# Reading a nanobody interface on a DUF1398 protein

The surface this nanobody covers combines a helix and the proline-containing loop before it with neighboring nonpolar and charged side chains. It belongs to the target, a DUF1398 domain-containing protein from Sordariales.

Target sequence: MQPTTSAAIRAIWEKVHSPKGFPFPSTVAALVELGVTRYRADYTANTVTAYLDATGETDVAPLTVKHEGTAGKQWSLSGLRAAIQAAQAGVGNYHDFSTAAVEAGVAEYTCFIAGKKVVYFGVLGESHTEWFPGAKKD

Starting nanobody: QVQLVESGGGLVQPGGSLRLSCVASGFTIRGSVMNWFRQAPGKEREFVAGVFDGDDDGYYADSVKGRFTVSRDDAKNTVYLQMNSLKPEDTGVYYCKRFDFSTFESLWGQGTQVTVSS

Folding the sequences together gives this model.
Amino acid sequence: MQPTTSAAIRAIWEKVHSPKGFPFPSTVAALVELGVTRYRADYTANTVTAYLDATGETDVAPLTVKHEGTAGKQWSLSGLRAAIQAAQAGVGNYHDFSTAAVEAGVAEYTCFIAGKKVVYFGVLGESHTEWFPGAKKD
Amino acid sequence: QVQLVESGGGLVQPGGSLRLSCVASGFTIRGSVMNWFRQAPGKEREFVAGVFDGDDDGYYADSVKGRFTVSRDDAKNTVYLQMNSLKPEDTGVYYCKRFDFSTFESLWGQGTQVTVSS
């Protein structure tokens, strides 16, 4: 991967993770322009990985909002849905969202940009799919 | 018909300012990410700035941060690019682009020429 592409992806993460935040549609639009097809946040490793599946390239960056993992947390679909709804309503920043997701038992998620969905996972393989607004499941 | 039309380009001296406008017709820009791109002679089209409805600051390429400001007026269906402290490197055709987050379809304008020269 070119160093300027990696730097550009990481600059997007800095905006997303900042207290002011960065709107999800803007994040997706910017990542699409860089060739990113999916990205994965891992709250155990505290990393975010961008994938450029057309070239097979990846960029692994640290999450600047760090968590202690999901030890002692139970998977709660209702808790996760509440966190997603708050974020979609513009309530809080990424730190608030990620804290609530970890409290709901989310260990990781992958945003499938081309697939227009986010899939959240718990440590026992629990999962929840959240489609982009206006996206069709089929 | 559905289109984006850019205006406000021209010839300006280094250090000068220009304000570009992009008017949409045939659709509303509400809910879309609106971007500016530019293309210098012999170069690939490059991202300049973008803004989403409810994004207070927009986002910018490193080469224009602090000099350019993107904004939108959804009631007028118009996106703006305020360009300050212009440099010869900013010369090119500036394009407005709508990115539809739901469909991933893009719509491009025809462009407006900006020339920064003494």
């Amino acid at each position: 991967m070119q160093p300027t592409t990696s730097a550009a992806i990481r600059a997007i993460w800095e905006k997303v993770h900042s207290p002011k935040g960065f709107p999800f549609p803007s994040t997706v639009a910017a990542l699409v322009e860089l060739g990113v097809t999916r990205y994965r946040a891992d709250y155990t490793a505290n990393t975010v990985t961008a994938y450029l599946d057309a070239t097979g390239e990846t960029d692994v960056a640290p999450l600047t909002v760090k968590h202690e993992g999901t030890a002692g947390k139970q998977w709660s679909l209702s808790g996760l849905r509440a966190a997603i709804q708050a974020a979609q309503a513009g309530v809080g920043n990424y730190h608030d969202f990620s804290t609530a997701a970890v409290e709901a038992g989310v260990a990781e998620y992958t945003c499938f940009i081309a697939g227009k969905k986010v899939v959240y996972f718990g440590v026992l393989g629990e999962s929840h799919t959240e489609w982009f607004p206006g996206a069709k499941k089929d | 018909q559905v289109q984006l039309v850019e205006s406000g380009g021209g010839l300006v001296q280094p250090g000068g300012s220009l304000r570009l406008s992009c008017v949409a017709s045939g659709f509303t820009i509400r809910g879309s990410v609106m971007n500016w791109f530019r293309q210098a002679p012999g170069k690939e089209r490059e991202f300049v700035a973008g803004v989403f409805d409810g994004d207070d600051d927009g986002y910018y390429a490193d080469s224009v941060k602090g000099r350019f400001t993107v904004s939108r007026d959804d009631a007028k269906n118009t996106v703006y690019l305020q360009m300050n402290s212009l440099k010869p490197e900013d010369t090119g055709v500036y394009y407005c682009k709508r990115f539809d987050f739901s469909t991933f379809e893009s719509l491009w304008g025809q462009g407006t020429q900006v020339t920064v020269s003494s």

All structures and changes in binding here are computed, and none has been checked by experiment. Residues are numbered sequentially along each chain, without an antibody numbering scheme. Each mutant is made from the baseline, the best design so far, and compared with it.

## Mutant 1

Q: The binder's Gly58 in CDR2 grazes target Lys15, and Phe104 in CDR3 rests on target Val28, Ile113, Lys116 and Phe132. Were it to carry G58K and F104R, how would it fare?

A: Likely far worse, with no reliable placement on the target. Both mutations bring positive charge near target lysines, and arginine replaces a ring in largely nonpolar surroundings. Either could be responsible.

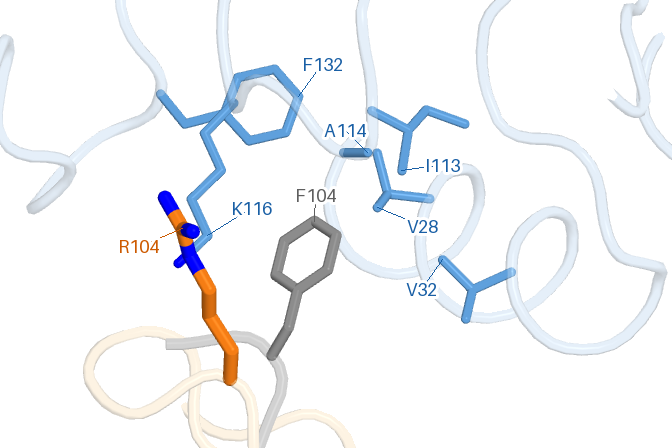
F104R laid onto the baseline pose near target Val28, Ile113, Lys116 and Phe132, with the old side chain gray, the new one orange and target residues blue. Here and below, any dashes link polar atoms that lie close in one sampled model; the description keeps to bonds found in a majority of the models.

## Mutant 2

Q: The binder's Phe99 in CDR3 lies against Ala29 and Val32 of the target helix. True or false: F99V would outperform the baseline.

A: False; it is predicted to underperform badly, and its position becomes uncertain. Valine is still hydrophobic, but probably too short to cover these small residues.

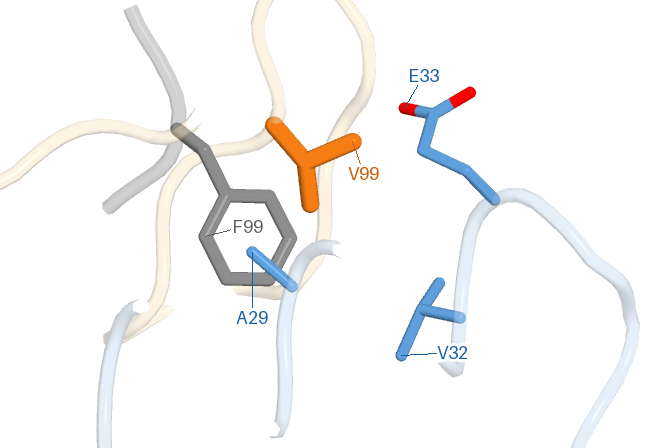
F99V beside target Ala29, Val32 and Glu33.

## Mutant 3

Q: The binder's Phe52 in CDR2 sits on target Pro23 and Pro25. Does F52S leave affinity intact?

A: No, predicted affinity drops sharply, and no dependable complex emerges. Aromatic rings stack well against prolines, and a small, polar serine presumably leaves them uncovered.

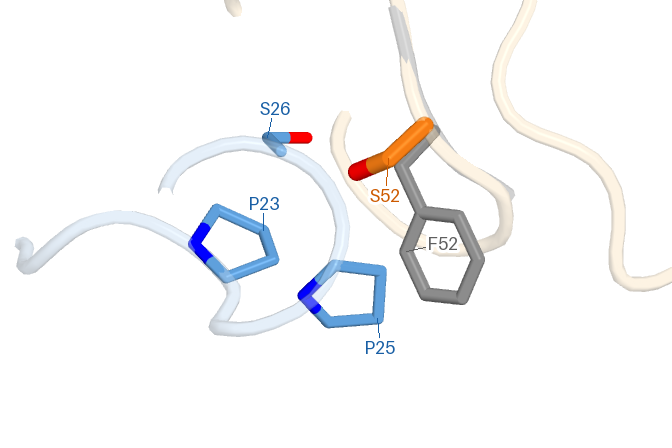
F52S laid onto the baseline pose, with target Pro23, Pro25 and Ser26.

## Mutant 4

Q: In the binder's CDR2, Asp57 forms a salt bridge with target Lys20, and Tyr59 touches target Phe22 and Ala30. What are D57W and Y59Q likely to do to binding?

A: Likely diminish it greatly, leaving the binding geometry unresolved. The pair removes both a charge partner and an aromatic ring, and their effects cannot be separated here.

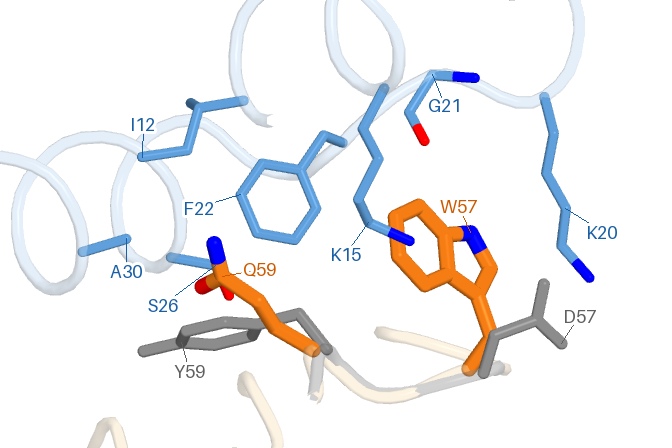
D57W and Y59Q laid onto the baseline pose, near target Lys15, Lys20, Phe22 and Ala30.

## Mutant 5

Q: Y59T alone replaces the binder's ring against target Phe22 and Ala30. Does this mutant bind more tightly than the baseline?

A: No; predicted binding is much weaker, with no trustworthy pose. Threonine keeps a hydroxyl but probably lacks the broad face needed to span the target's loop and helix.

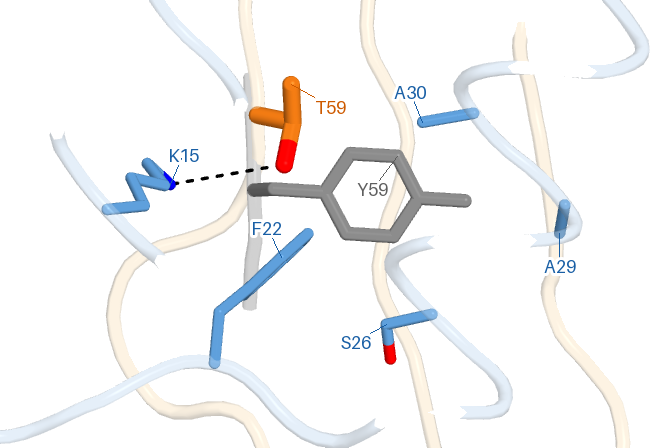
Y59T with target Phe22, Ser26 and Ala30.

## Mutant 6

Q: Y59W exchanges the same binder tyrosine, on target Phe22 and Ala30, for tryptophan. Is it better, worse or the same?

A: Better, by prediction, and Y59W joins the baseline. Trp59 keeps both contacts and also reaches target Lys15 and Ser26. The wider ring seems to fill space that tyrosine leaves open.

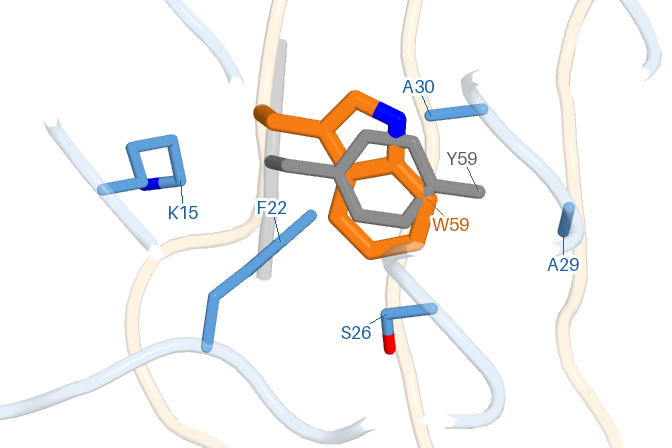
Y59W with target Lys15, Phe22, Ser26 and Ala30.

## Mutant 7

Q: The binder's Gly58 only brushes target Lys15. Were it to carry G58K alone, how would it fare?

A: Likely far worse, with no settled placement. So faint a contact does not explain this. CDR2 may need glycine's backbone freedom, or the added charge may repel the target's lysines. This mutation could have sufficed to undermine mutant 1, so the effect of F104R remains unknown.

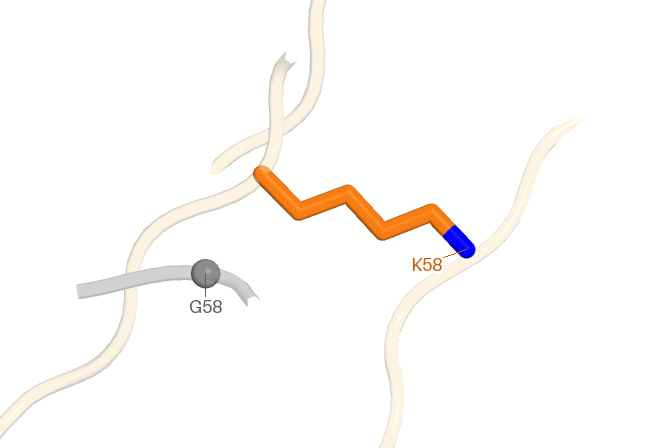
G58K, with no target residue close enough to be drawn.

## Mutant 8

Q: The binder's Val33 in CDR1 touches target Pro25 and Ala29, while Trp59 meets target Lys15, Phe22, Ser26 and Ala30. True or false: V33D with W59F would outperform the baseline.

A: False; the pair is predicted to do much worse and yields no reliable complex. Burying aspartate against nonpolar residues is probably costly, and the smaller ring may contribute too.

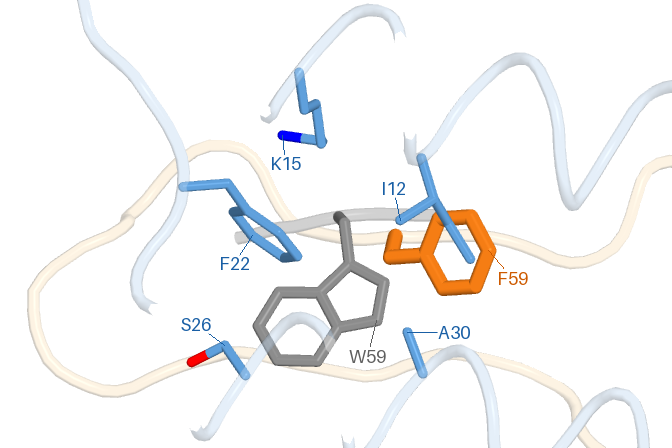
W59F with target Ile12, Lys15, Phe22, Ser26 and Ala30.

## Mutant 9

Q: V33T changes only the binder's valine on target Pro25 and Ala29. Does it leave affinity intact?

A: No, computed affinity falls steeply, and the pose is left in doubt. Threonine has nearly valine's shape, with a hydroxyl in place of a methyl, which suggests that this spot tolerates polarity poorly.

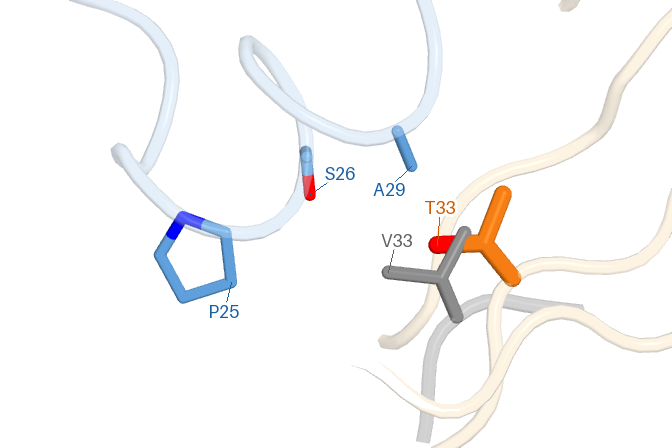
V33T with target Pro25, Ser26 and Ala29.

## Mutant 10

Q: The binder's Val33 rests on target Pro25 and Ala29, and Ser102 in CDR3 has a backbone hydrogen bond with target Lys116. What are V33L and S102R likely to do?

A: Likely weaken binding greatly, with no convincing fit. Leucine may crowd the helix, or arginine may be repelled by target Lys116; this pair cannot tell us which.

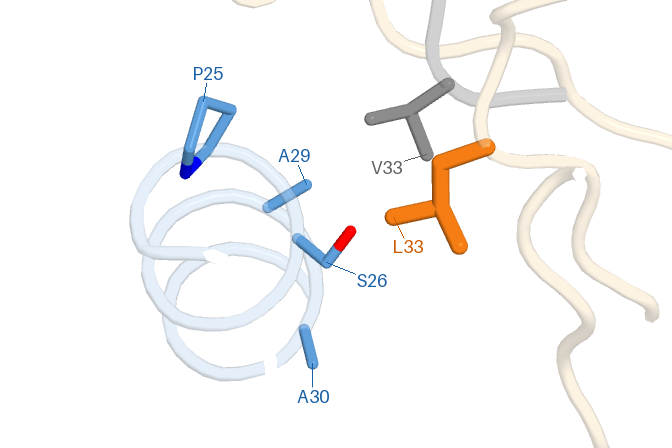
V33L with target Pro25, Ser26, Ala29 and Ala30.

## Mutant 11

Q: The binder's Asp55 in CDR2 lightly touches target Pro23, and Lys97 in CDR3 forms a salt bridge with target Glu33. With D55Y and K97H, does it bind more tightly?

A: No; modelled binding is far weaker, and the placement is unreliable. Histidine is shorter than lysine and mostly neutral, so losing the salt bridge is a plausible cause, though tyrosine's bulk could also matter.

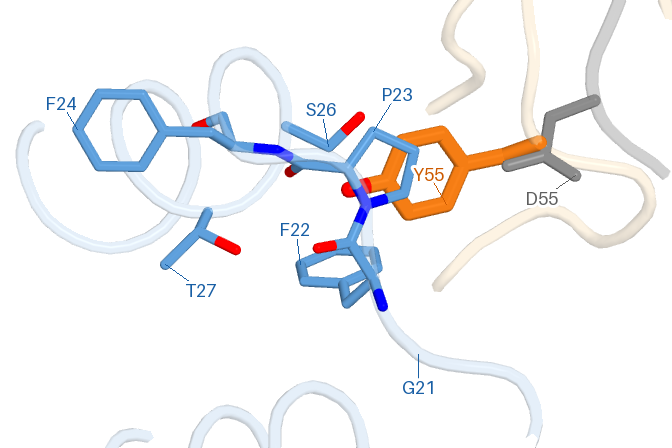
D55Y laid onto the baseline pose, near target Gly21, Phe22, Pro23 and Ser26.

## Mutant 12

Q: The binder's Phe52 covers target Pro23 and Pro25, and Phe101 in CDR3 nestles among target Phe24, Pro25, Val28 and Phe132. Is F52Y with F101M better, worse or the same?

A: Better, as computed, and both enter the baseline. Tyr52 keeps the prolines, while Met101 keeps its predecessor's partners and adds target Pro133. Binder Ser102 picks up target Gly134, and Trp59 loses target Lys15. Flexible methionine may suit this nonpolar cluster, but neither mutation can be credited alone.

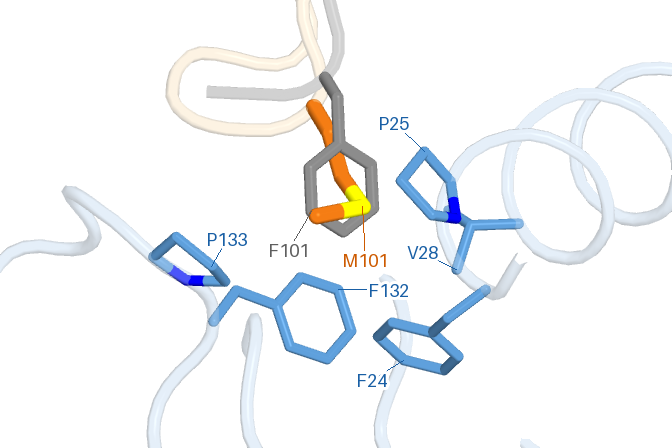
F101M with target Phe24, Pro25, Val28, Phe132 and Pro133.

## Mutant 13

Q: The binder's Trp59 now contacts target Phe22, Ser26 and Ala30. Were it to carry W59R, how would it fare?

A: Likely far worse, with no credible docking position. Arginine is long but charged, so size alone seems insufficient here: the site appears to want a broad aromatic surface.

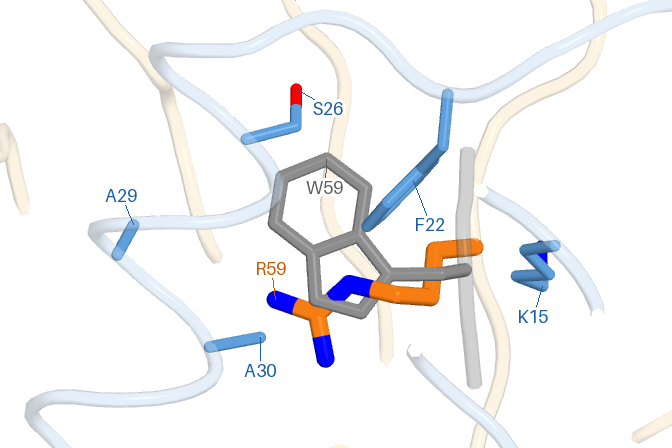
W59R with target Lys15, Phe22, Ser26 and Ala30.

## Mutant 14

Q: The binder's Tyr52 lies on target Pro23 and Pro25, and Phe104 on target Ile113, Lys116 and Phe132. True or false: Y52F with F104W would outperform the baseline.

A: True, by a large predicted margin, and both are carried forward. Trp104 keeps those partners and adds target Val28. The nanobody shifts, setting the restored Phe52 against target Phe22, Pro23 and Ser26.

Binder Val33 moves from target Pro25 to Ser26, while binder Asn35 gains target Glu33 and binder Phe47 gains target Leu34. Binder Asp57 loses its salt bridge to target Lys20, and Trp59 leaves target Ser26. The larger ring at 104 may favor this new seating, although the lost hydroxyl at 52 could also contribute.

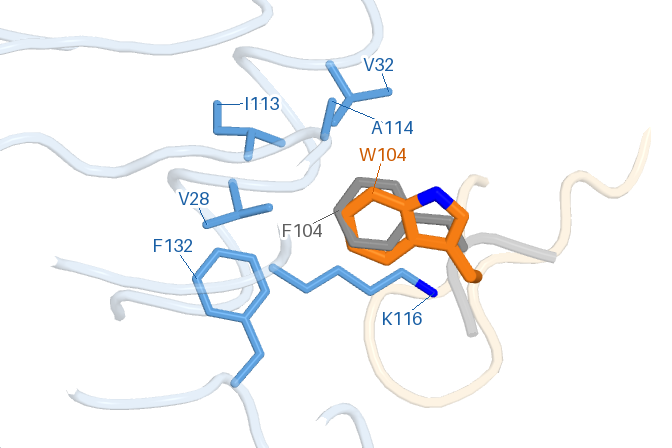
F104W with target Val28, Ile113, Lys116 and Phe132.

## Mutant 15

Q: The binder's Met101 touches target Phe24, Pro25, Val28 and Phe132, and Trp104 touches target Val28, Ile113, Lys116 and Phe132. Do M101L and W104Q leave affinity intact?

A: No, predicted affinity drops. Leu101 keeps the same partners. Gln104 hydrogen-bonds to the backbone of target Ile113 but loses target Val28 and Phe132. The nanobody shifts again, recovering the salt bridge to target Lys20 while its Asn35 and Phe47 lose the helix. The polar gains apparently do not repay the lost packing, though leucine may share the blame.

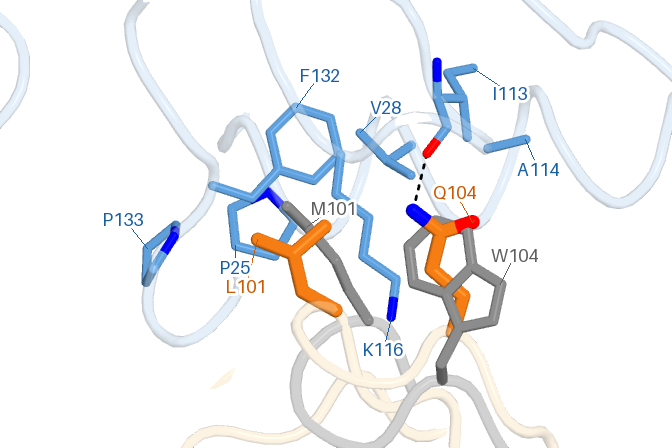
M101L and W104Q with target Pro25, Val28, Ile113, Lys116 and Phe132.

## Mutant 16

Q: The binder's Phe52 rests against target Phe22, Pro23 and Ser26. What is F52W likely to do to binding?

A: Likely diminish it greatly. Trp52 keeps these partners and even hydrogen-bonds to target Ser26, while binder Trp59 loses target Leu34. The contacts hardly explain so large a drop; the bulkier ring may disturb how CDR2 sits.

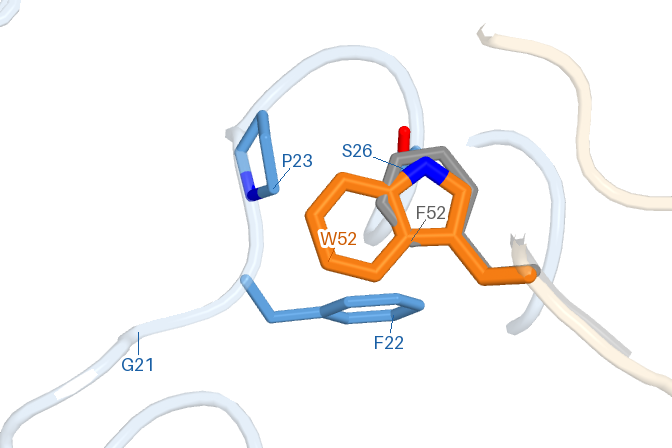
F52W with target Gly21, Phe22, Pro23 and Ser26.

## Mutant 17

Q: Neither the binder's Ser32 in CDR1 nor its Ser102 now touches the target consistently. With S32Y and S102T, does it bind more tightly?

A: No, predicted binding is essentially unchanged, and the baseline stays. Neither new side chain makes a lasting contact, which probably explains the tie. In CDR2, Asp56 takes over the salt bridge to target Lys15 from Asp55, while Gly54 and Asp57 lose backbone hydrogen bonds to target Lys20 and Lys15, respectively.

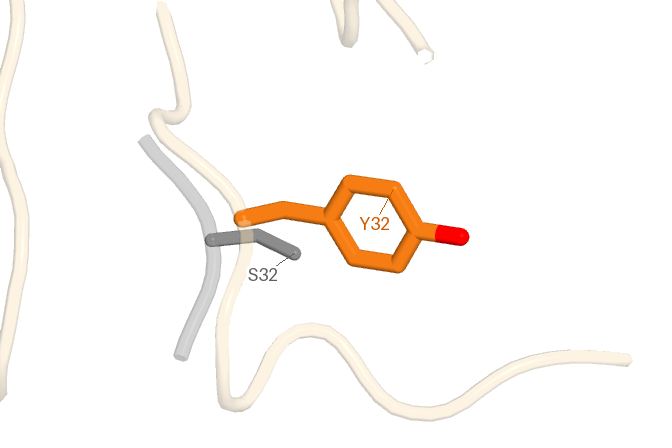
S32Y, with no target residue close enough to be drawn.

## The resulting design

The best design is mutant 14, which differs from the start by Y59W, F101M and F104W. It is predicted to bind far better than the starting nanobody, with a confidently modelled interface.

Final sequence: QVQLVESGGGLVQPGGSLRLSCVASGFTIRGSVMNWFRQAPGKEREFVAGVFDGDDDGWYADSVKGRFTVSRDDAKNTVYLQMNSLKPEDTGVYYCKRFDMSTWESLWGQGTQVTVSS

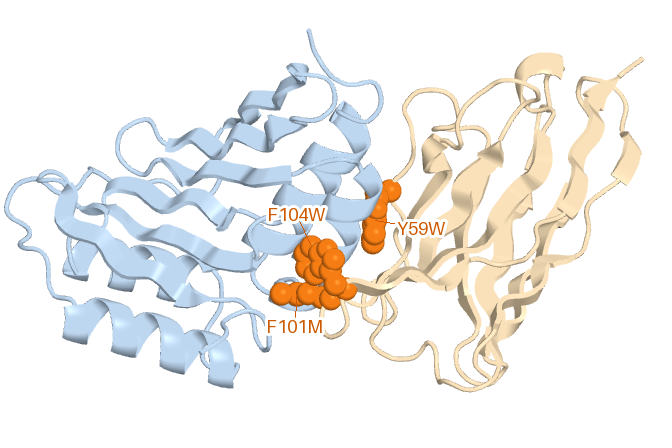
The whole final complex, with the target pale blue, the binder pale orange and side chains that differ from the start as orange spheres.

## What this target wants

The predictions favor nonpolar side chains sized to each site. Tryptophan at binder position 59 has direct support, and finally spans target Ala8, Ile12, Lys15, Phe22, Ala30 and Leu34. Position 52 favors a single aromatic ring against target Phe22 and Pro23. Binder Val33 and Phe99 cover the helix around target Ala29. Binder Met101 and Trp104 share the patch around target Val28 and Phe132, though each arrived alongside another mutation.

Polar contacts complete the modelled interface: binder Lys97 pairs with target Glu33, and CDR2 aspartates meet target Lys15. The framework contributes too, with Phe37 and Phe47 on the helix and Asp62 near the target's N-terminus.

The predictions argue against threonine at binder position 33, serine or tryptophan at 52, lysine at 58, threonine or arginine at 59, and valine at 99. They also give no reason to trade well-fitted packing for an extra hydrogen bond.